# Reading a Nanobody Interface with a Probable Arsenate Reductase

Our starting design is a nanobody of 121 residues, set against a mostly helical face of a probable arsenate reductase from Pseudobdellovibrionaceae. All structures and outcomes here are computed, and none has been checked by experiment.

Target sequence: MTWVLLHNPSCSKSREAIEALRSIEGLEVRKYLEDPLDEAELRSLIQKLGTPVSSLVRTKEALFTEAPFDVNSTEKVIQHLAKKPKLMERPILIGSKAAAIGRPFEKIQELLEKN

Starting binder sequence: QWQLVESGGGLVQAGGSLRLSCTASGFTFPLAWMGWYRQTAGNEREWVALIVTNGFAIYADSVKGRFTISRDNAKNTVYLQMNSLKPEDTAVYYCTARELTRTGGRSKKYWGQGTPVTVSS

Co-folded model of the target and the binder:
Amino acid sequence: MTWVLLHNPSCSKSREAIEALRSIEGLEVRKYLEDPLDEAELRSLIQKLGTPVSSLVRTKEALFTEAPFDVNSTEKVIQHLAKKPKLMERPILIGSKAAAIGRPFEKIQELLEKN
Amino acid sequence: QWQLVESGGGLVQAGGSLRLSCTASGFTFPLAWMGWYRQTAGNEREWVALIVTNGFAIYADSVKGRFTISRDNAKNTVYLQMNSLKPEDTAVYYCTARELTRTGGRSKKYWGQGTPVTVSS
């Protein structure tokens, strides 16, 4: 089984997540600012998250406040995050059937438990 | 299989300290993620801290800097050192354990019966 951690090294919560998850077998780390998700990958992520799509967008970021868009529109979120990956919330752990935003980190713990 | 027994709870004045212990009986303690939750009456359990197999610890924002989780694999024991306690820390504290399988993420979470902590103002 492969887990993918969407990671931003400049984010303290993302650094905490990678340190906690180092022992998980089959973990792949993707630095999504250097290797952004395309629209197909974002659509898959949104389906796996199962949360409101607005939870993916960092609305307090300057890049958002300078050019806002409807965060309740799945298509708008996909289009904007594909072009501006800095707007994406992090860290995110992606499994085969589900994904979680690690804020708080407990959400990632819950994903791993799958009870 | 897993049994978790908490101890060390009690009554303490605000600003004080307590050290909680949780002893596990099971065969794979060094391979388990250990943690603490707390619960007040009528509310959902709130996550407090996690310590993973290599000893790296993560805390809820509400306790970071005041609480320290640690583990002693030789004694199958996890600890929660609680300093600078506040009345809002009053709760029943539960130890948790989660053993990850080789397939990852198909683990069962185990709970202790809880140890009450009361922080008086």

Numbering runs sequentially along each chain and follows no antibody scheme.

Look first at how the binder sits. Its W33, in CDR1, lies against target L21, I24 and L112. In CDR2, L50, V52, F56 and I58 together cover target E16, E19, A20, F105 and Q109. From CDR3, L100 meets target I24, while R98 and K109 form salt bridges with target E113.

The framework takes part too. Binder Y37 hydrogen-bonds to target E106, binder W47 rests on target P104 and E106, and binder D61 and K64 pair with the charges of target K13 and E16, respectively. We compare each design with the reference, the best one so far, beginning with this one.

## CDR2 against the helices

Problem: With L50Q in CDR2, is binding to the target tightened or loosened?

Solution: Greatly loosened, by the look of the prediction. Leucine lies against target F105 and Q109, whereas the glutamine design cannot be placed reliably on the target. A polar amide is probably a poor substitute for hydrocarbon beside an aromatic ring.

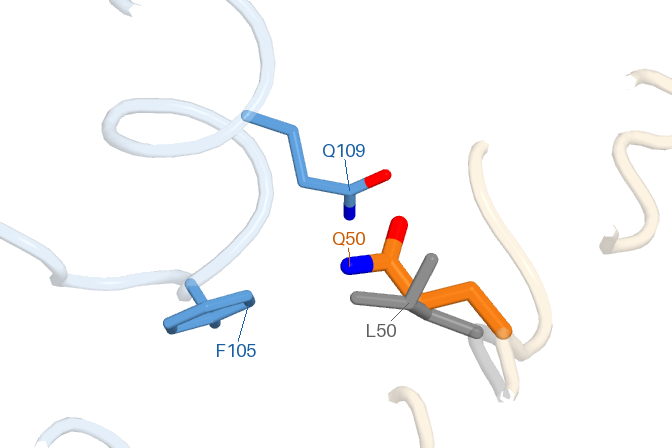
L50Q is overlaid on the earlier pose beside target F105 and Q109, with the old side chain gray, the new one orange and target residues blue. Each close-up shows one of several predicted models, with close polar atoms joined by dashes; the discussion ignores those that don't recur across predictions.

Problem: How would you rate F56I, also in CDR2, as a modification to binding?

Solution: Harmful, the prediction says. Phenylalanine spans target E16, E19 and A20, and with isoleucine no dependable arrangement emerges. Both are hydrophobic, so shape may be the issue: a flat ring can cover a stretch of helix that a shorter, branched chain cannot.

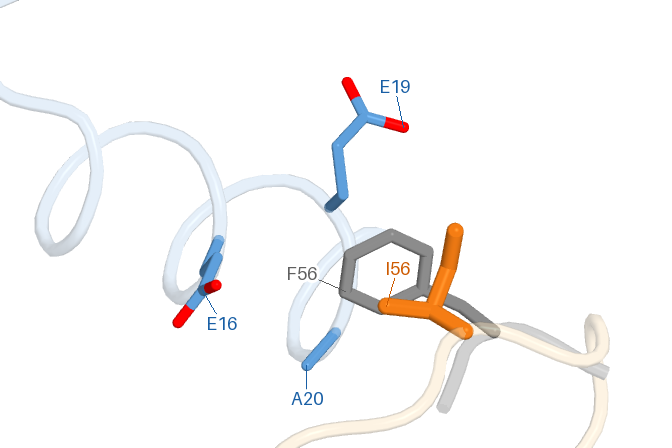
F56I is shown with target E16, E19 and A20.

## CDR3 around target I24 and L112

Problem: Would the L100F design be preferred over the reference for engaging the target?

Solution: No, they are predicted to bind about equally. This CDR3 position trades contact with target I24 for target L112, while binder W33 loses target L21 and I24. Hydrophobic contact seems to be redistributed without profit, and we keep leucine.

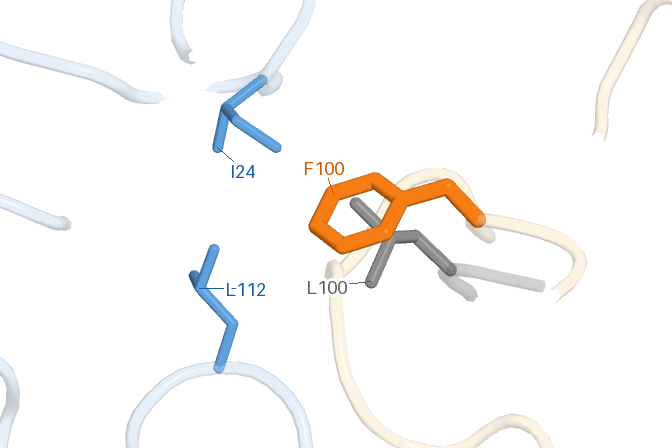
L100F appears beside target I24 and L112.

Problem: What do you predict G105D, further along CDR3, does to target engagement?

Solution: The computed engagement hardly changes. Glycine only grazes target W3 and L112, and aspartate finds no lasting partner. Binder R106 gains contact with target E113, while binder W33 loses target L21 and I24. The carboxylate may simply stay in water, and the reference stands.

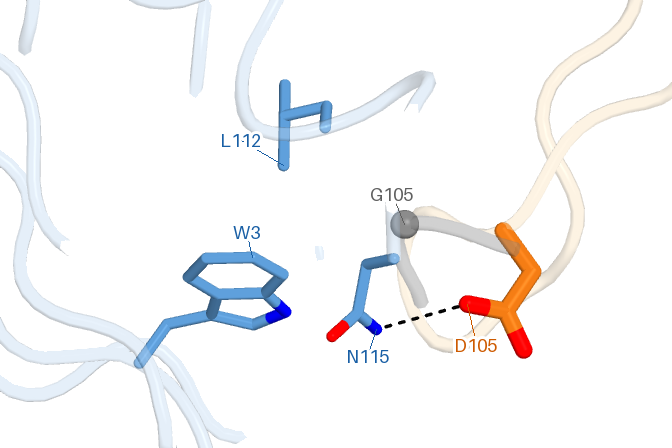
G105D is drawn with target W3, L112 and N115.

Problem: What is the net effect on binding of G105I at that same position?

Solution: A large predicted gain, and this design becomes the reference. Where glycine offers almost nothing, isoleucine settles against target Q109, L112 and E113. Binder W33 gains target Q109 and gives up L21 and I24, and binder K109 stops pressing on target E113. Considering the aspartate result, we can infer that this patch rewards a nonpolar side chain, which suits both the leucine and the carbon stems of its polar neighbours.

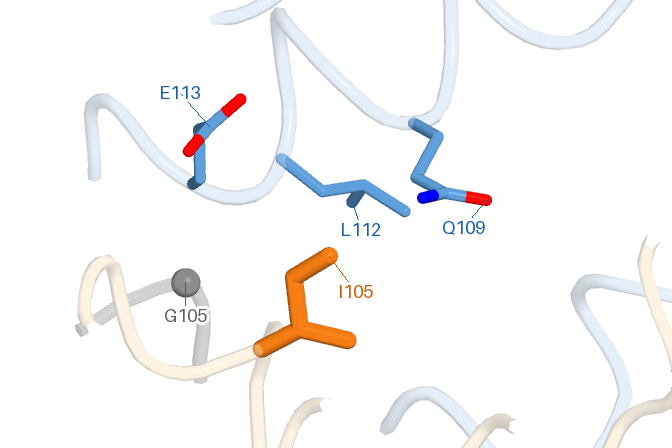
G105I is shown with the two binders superposed at target Q109, L112 and E113.

## The CDR2 rim and CDR1

Problem: With I105 carried forward, does T53Y in CDR2 tighten or loosen binding?

Solution: It loosens it, according to the model. Threonine only brushes target S23, and the much larger tyrosine does no more. The contacts do not explain the loss.

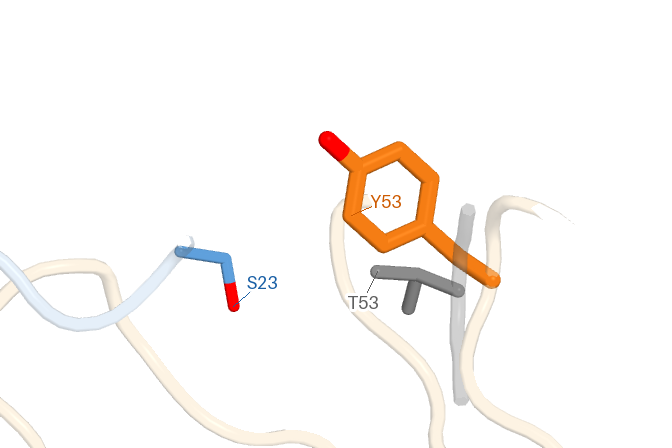
T53Y is shown near target S23.

Problem: How would you rate the CDR1 replacement W33M?

Solution: Very harmful to predicted binding. In the current reference, tryptophan touches target F105, Q109 and L112, but the methionine design has no trustworthy placement. A thin, flexible chain probably cannot stand in for the broad, rigid indole, even though it is nonpolar.

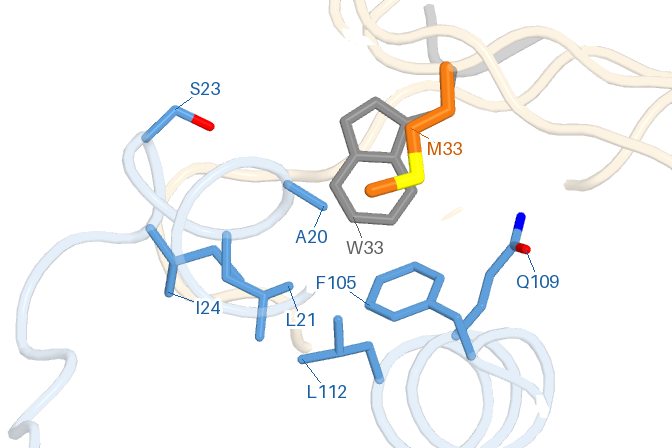
W33M appears among target residues including A20, I24, F105, Q109 and L112.

Problem: Would W33S be preferred over the reference?

Solution: No, the reference is expected to bind far better. The ring that meets target F105, Q109 and L112 is gone, and the binder's position again becomes uncertain. Since both small, polar serine and larger, nonpolar methionine fare badly, the size and shape of tryptophan seem to matter.

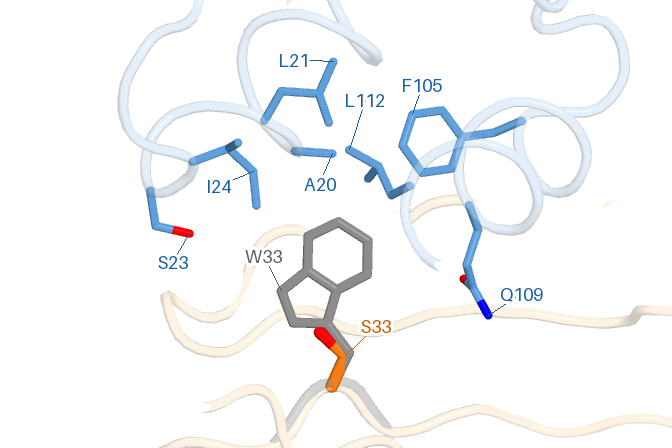
W33S is overlaid on the earlier pose among target residues including A20, I24, F105, Q109 and L112.

## The middle of CDR3

Problem: What consequence do you expect from G104E for target engagement?

Solution: Weaker engagement is predicted. Glycine skims target I24 and L112, and glutamate only just reaches target N115. Binder I105 trades target E113 for I24, and binder K109 gains a salt bridge to target E113. Meanwhile binder R102 loses contact with target E25, and binder T103 loses a backbone hydrogen bond to target W3. These scattered changes suggest that replacing glycine reshapes the loop.

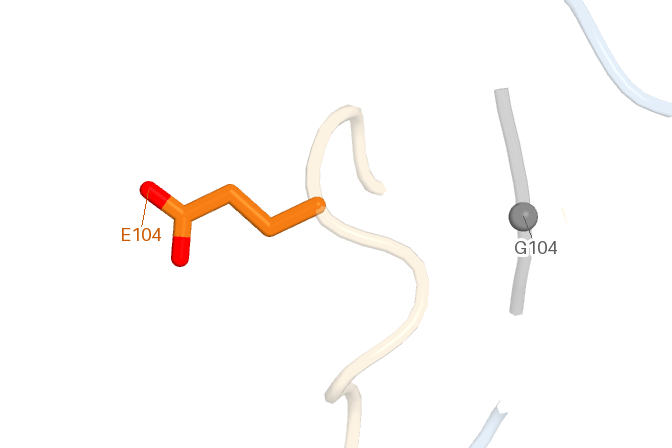
G104E is shown with no target residue near enough to be drawn.

## CDR2 around target A20 and F105

Problem: What is the net effect on binding when the reference takes V52M?

Solution: A net loss in modelled binding. Valine touches target A20, while methionine keeps that contact and also reaches target F105. The contacts alone do not account for the result, though fitting a longer, flexible chain may cost more than the extra reach returns.

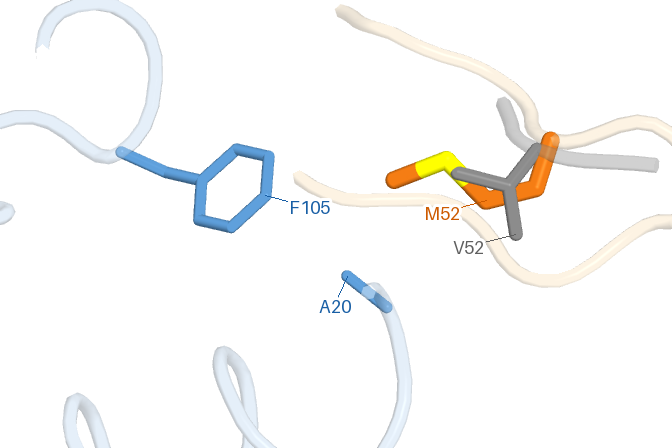
V52M is drawn with target A20 and F105.

Problem: With L50A, is binding tightened or loosened?

Solution: Much loosened, as computed. Leucine meets target F105 and Q109, but alanine scarcely reaches Q109, and binder I58 also loses target E16. A lone methyl group probably leaves a gap beside the target's aromatic ring.

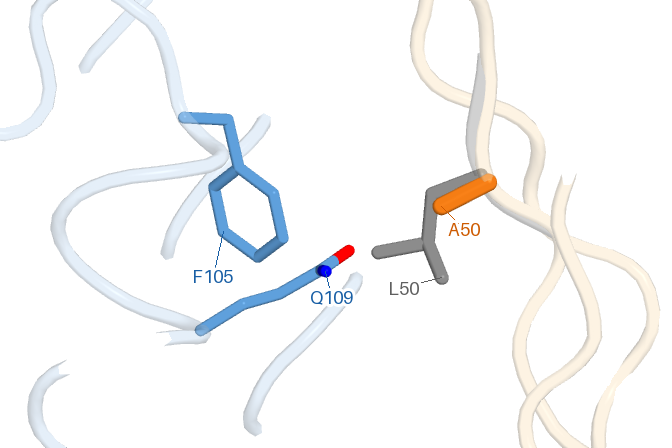
L50A appears beside target F105 and Q109.

Problem: How would you rate V52L as a modification to binding?

Solution: Harmful, going by the prediction. Leucine touches target A20 just as valine does, but binder F56 loses its contact with that alanine while binder W33 gains one. Together with the methionine result, this suggests a snug site where longer side chains crowd their neighbours.

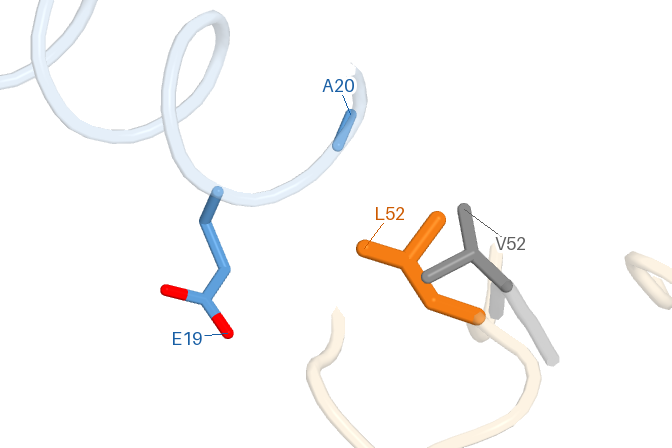
V52L is shown with target E19 and A20.

Problem: Would the I58P design be preferred for engaging the target?

Solution: No, predicted binding is far better for the reference. There, isoleucine bridges target E16, A20 and F105, whereas proline yields no convincing complex. Proline has less reach, restricts the backbone and lacks an amide hydrogen, so it may distort this strand as well as remove contacts.

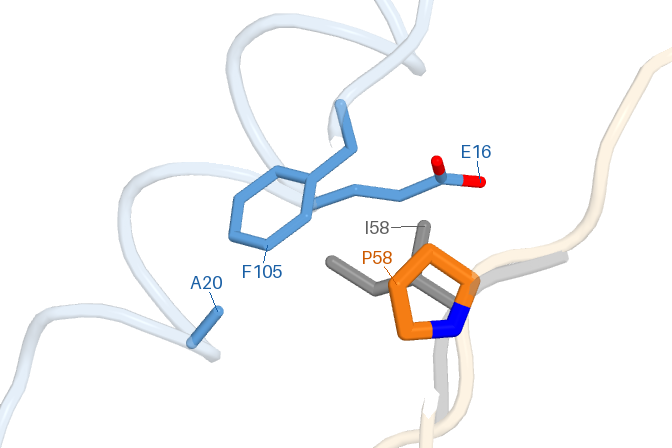
I58P is drawn beside target E16, A20 and F105.

## CDR3 near the target's chain ends

Problem: What do you predict R106M does to target engagement?

Solution: Stronger engagement is predicted, and M106 joins I105 in the reference. Arginine only glances off target E113. Methionine lies against target L112 and E113, and its backbone hydrogen-bonds to the backbone of target L112 and K114. Binder G104 gains a backbone hydrogen bond to target W3, and binder L100 gains target I24. Elsewhere, binder W33 exchanges target L112 for A20, while binder F56 and R98 lose close packing with target A20 and E113, respectively. An uncharged, pliable side chain plausibly lets the loop come close enough for the backbones to pair.

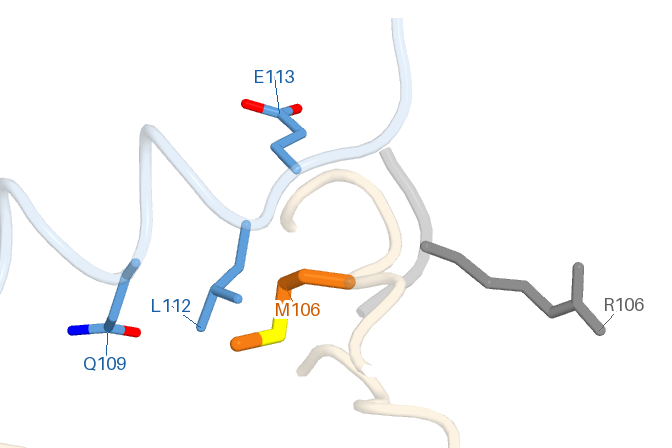
R106M is shown with target Q109, L112 and E113.

Problem: What is the net effect of adding G104M to this reference?

Solution: A large net loss in predicted binding. Glycine's backbone hydrogen bond to target W3 gives way to methionine contacts with target M1, W3, I24 and E25. Binder W33 returns from target A20 to L112, and binder F56 and I58 pick up target A20. However, binder R102 and M106 lose their backbone pairing with target E25 and L112, respectively. As with glutamate, a side chain here seems to disturb the loop, and the added contact does not make up for it.

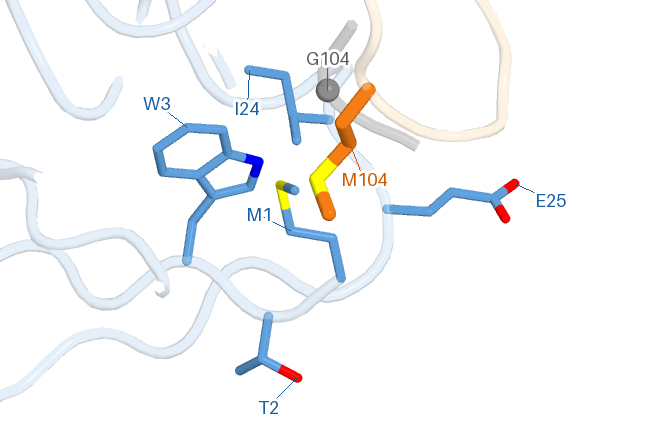
G104M appears among target M1, T2, W3, I24 and E25.

## Along the helix from target F105 to E113

Problem: With L50V in CDR2, is binding tightened or loosened?

Solution: Tightened, by the look of the model, so V50 enters the reference. Valine retains leucine's contacts with target F105 and Q109, and binder F56 regains target A20. Recall the other replacements here: glutamine is perhaps too polar and alanine too small. Valine may fill the site while leaving CDR2 more room to settle than leucine does.

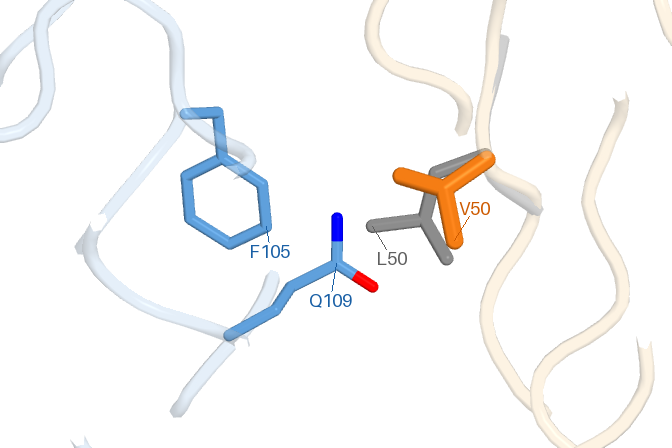
L50V is drawn with target F105 and Q109.

Problem: How would you rate M106Y in CDR3?

Solution: Harmful to predicted binding. In this reference, methionine touches target Q109, L112 and E113 and shares a backbone hydrogen bond with L112. Tyrosine holds no persistent contact. Binder G104 also loses its hydrogen bond to target W3, and binder W33 shifts from target A20 to L112. Like arginine, the bulky ring apparently keeps the loop from seating closely.

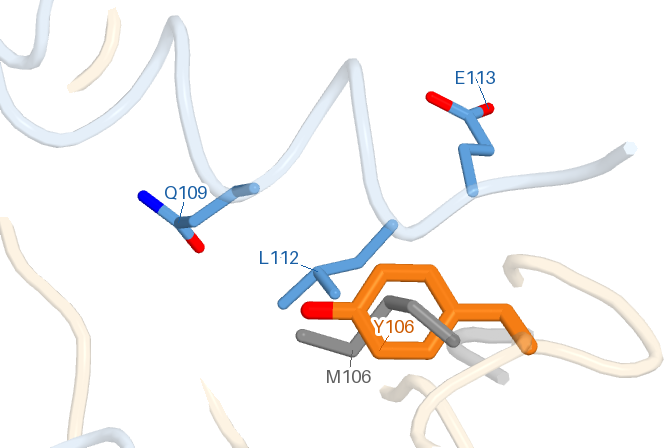
M106Y is shown beside target Q109, L112 and E113.

## The interface as a whole

The best design of the series carries L50V, G105I and R106M. Its modelled interface is confident, and it is predicted to bind far better than the start.

Final binder sequence: QWQLVESGGGLVQAGGSLRLSCTASGFTFPLAWMGWYRQTAGNEREWVAVIVTNGFAIYADSVKGRFTISRDNAKNTVYLQMNSLKPEDTAVYYCTARELTRTGIMSKKYWGQGTPVTVSS

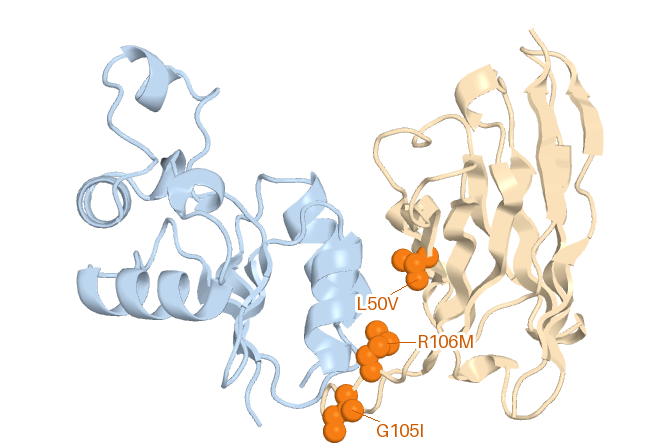
The final complex shows the target in pale blue and the binder in pale orange, with side chains that differ from the start as orange spheres.

So what does this target want? The predictions favor a closely fitted hydrophobic surface over target A20, F105 and Q109. On the binder, that means broad rings at W33 and F56, isoleucine at 58, and compact valines at 50 and 52. Around them, binder Y37 and W47 meet target E106, and binder D61, K64, R98 and R102 form salt bridges with target K13, E16, E113 and E25, respectively, although no replacement tests these positions.

In CDR3, the predictions favor glycine at 104, isoleucine at 105 and methionine at 106, in a loop that makes backbone hydrogen bonds with target W3, E25 and L112. In the final model, binder M106 covers the patch that binder I105 first occupies, so the isoleucine's continuing role is uncertain.

They disfavor removing the binder's rings at 33 or 56, glutamine or alanine at 50, longer chains at 52, tyrosine at 53 or 106, proline at 58, and glutamate or methionine at 104. On this target, they tend to reward a side chain that fits while preserving the backbone hydrogen bonds around it, even over one that touches more of the surface.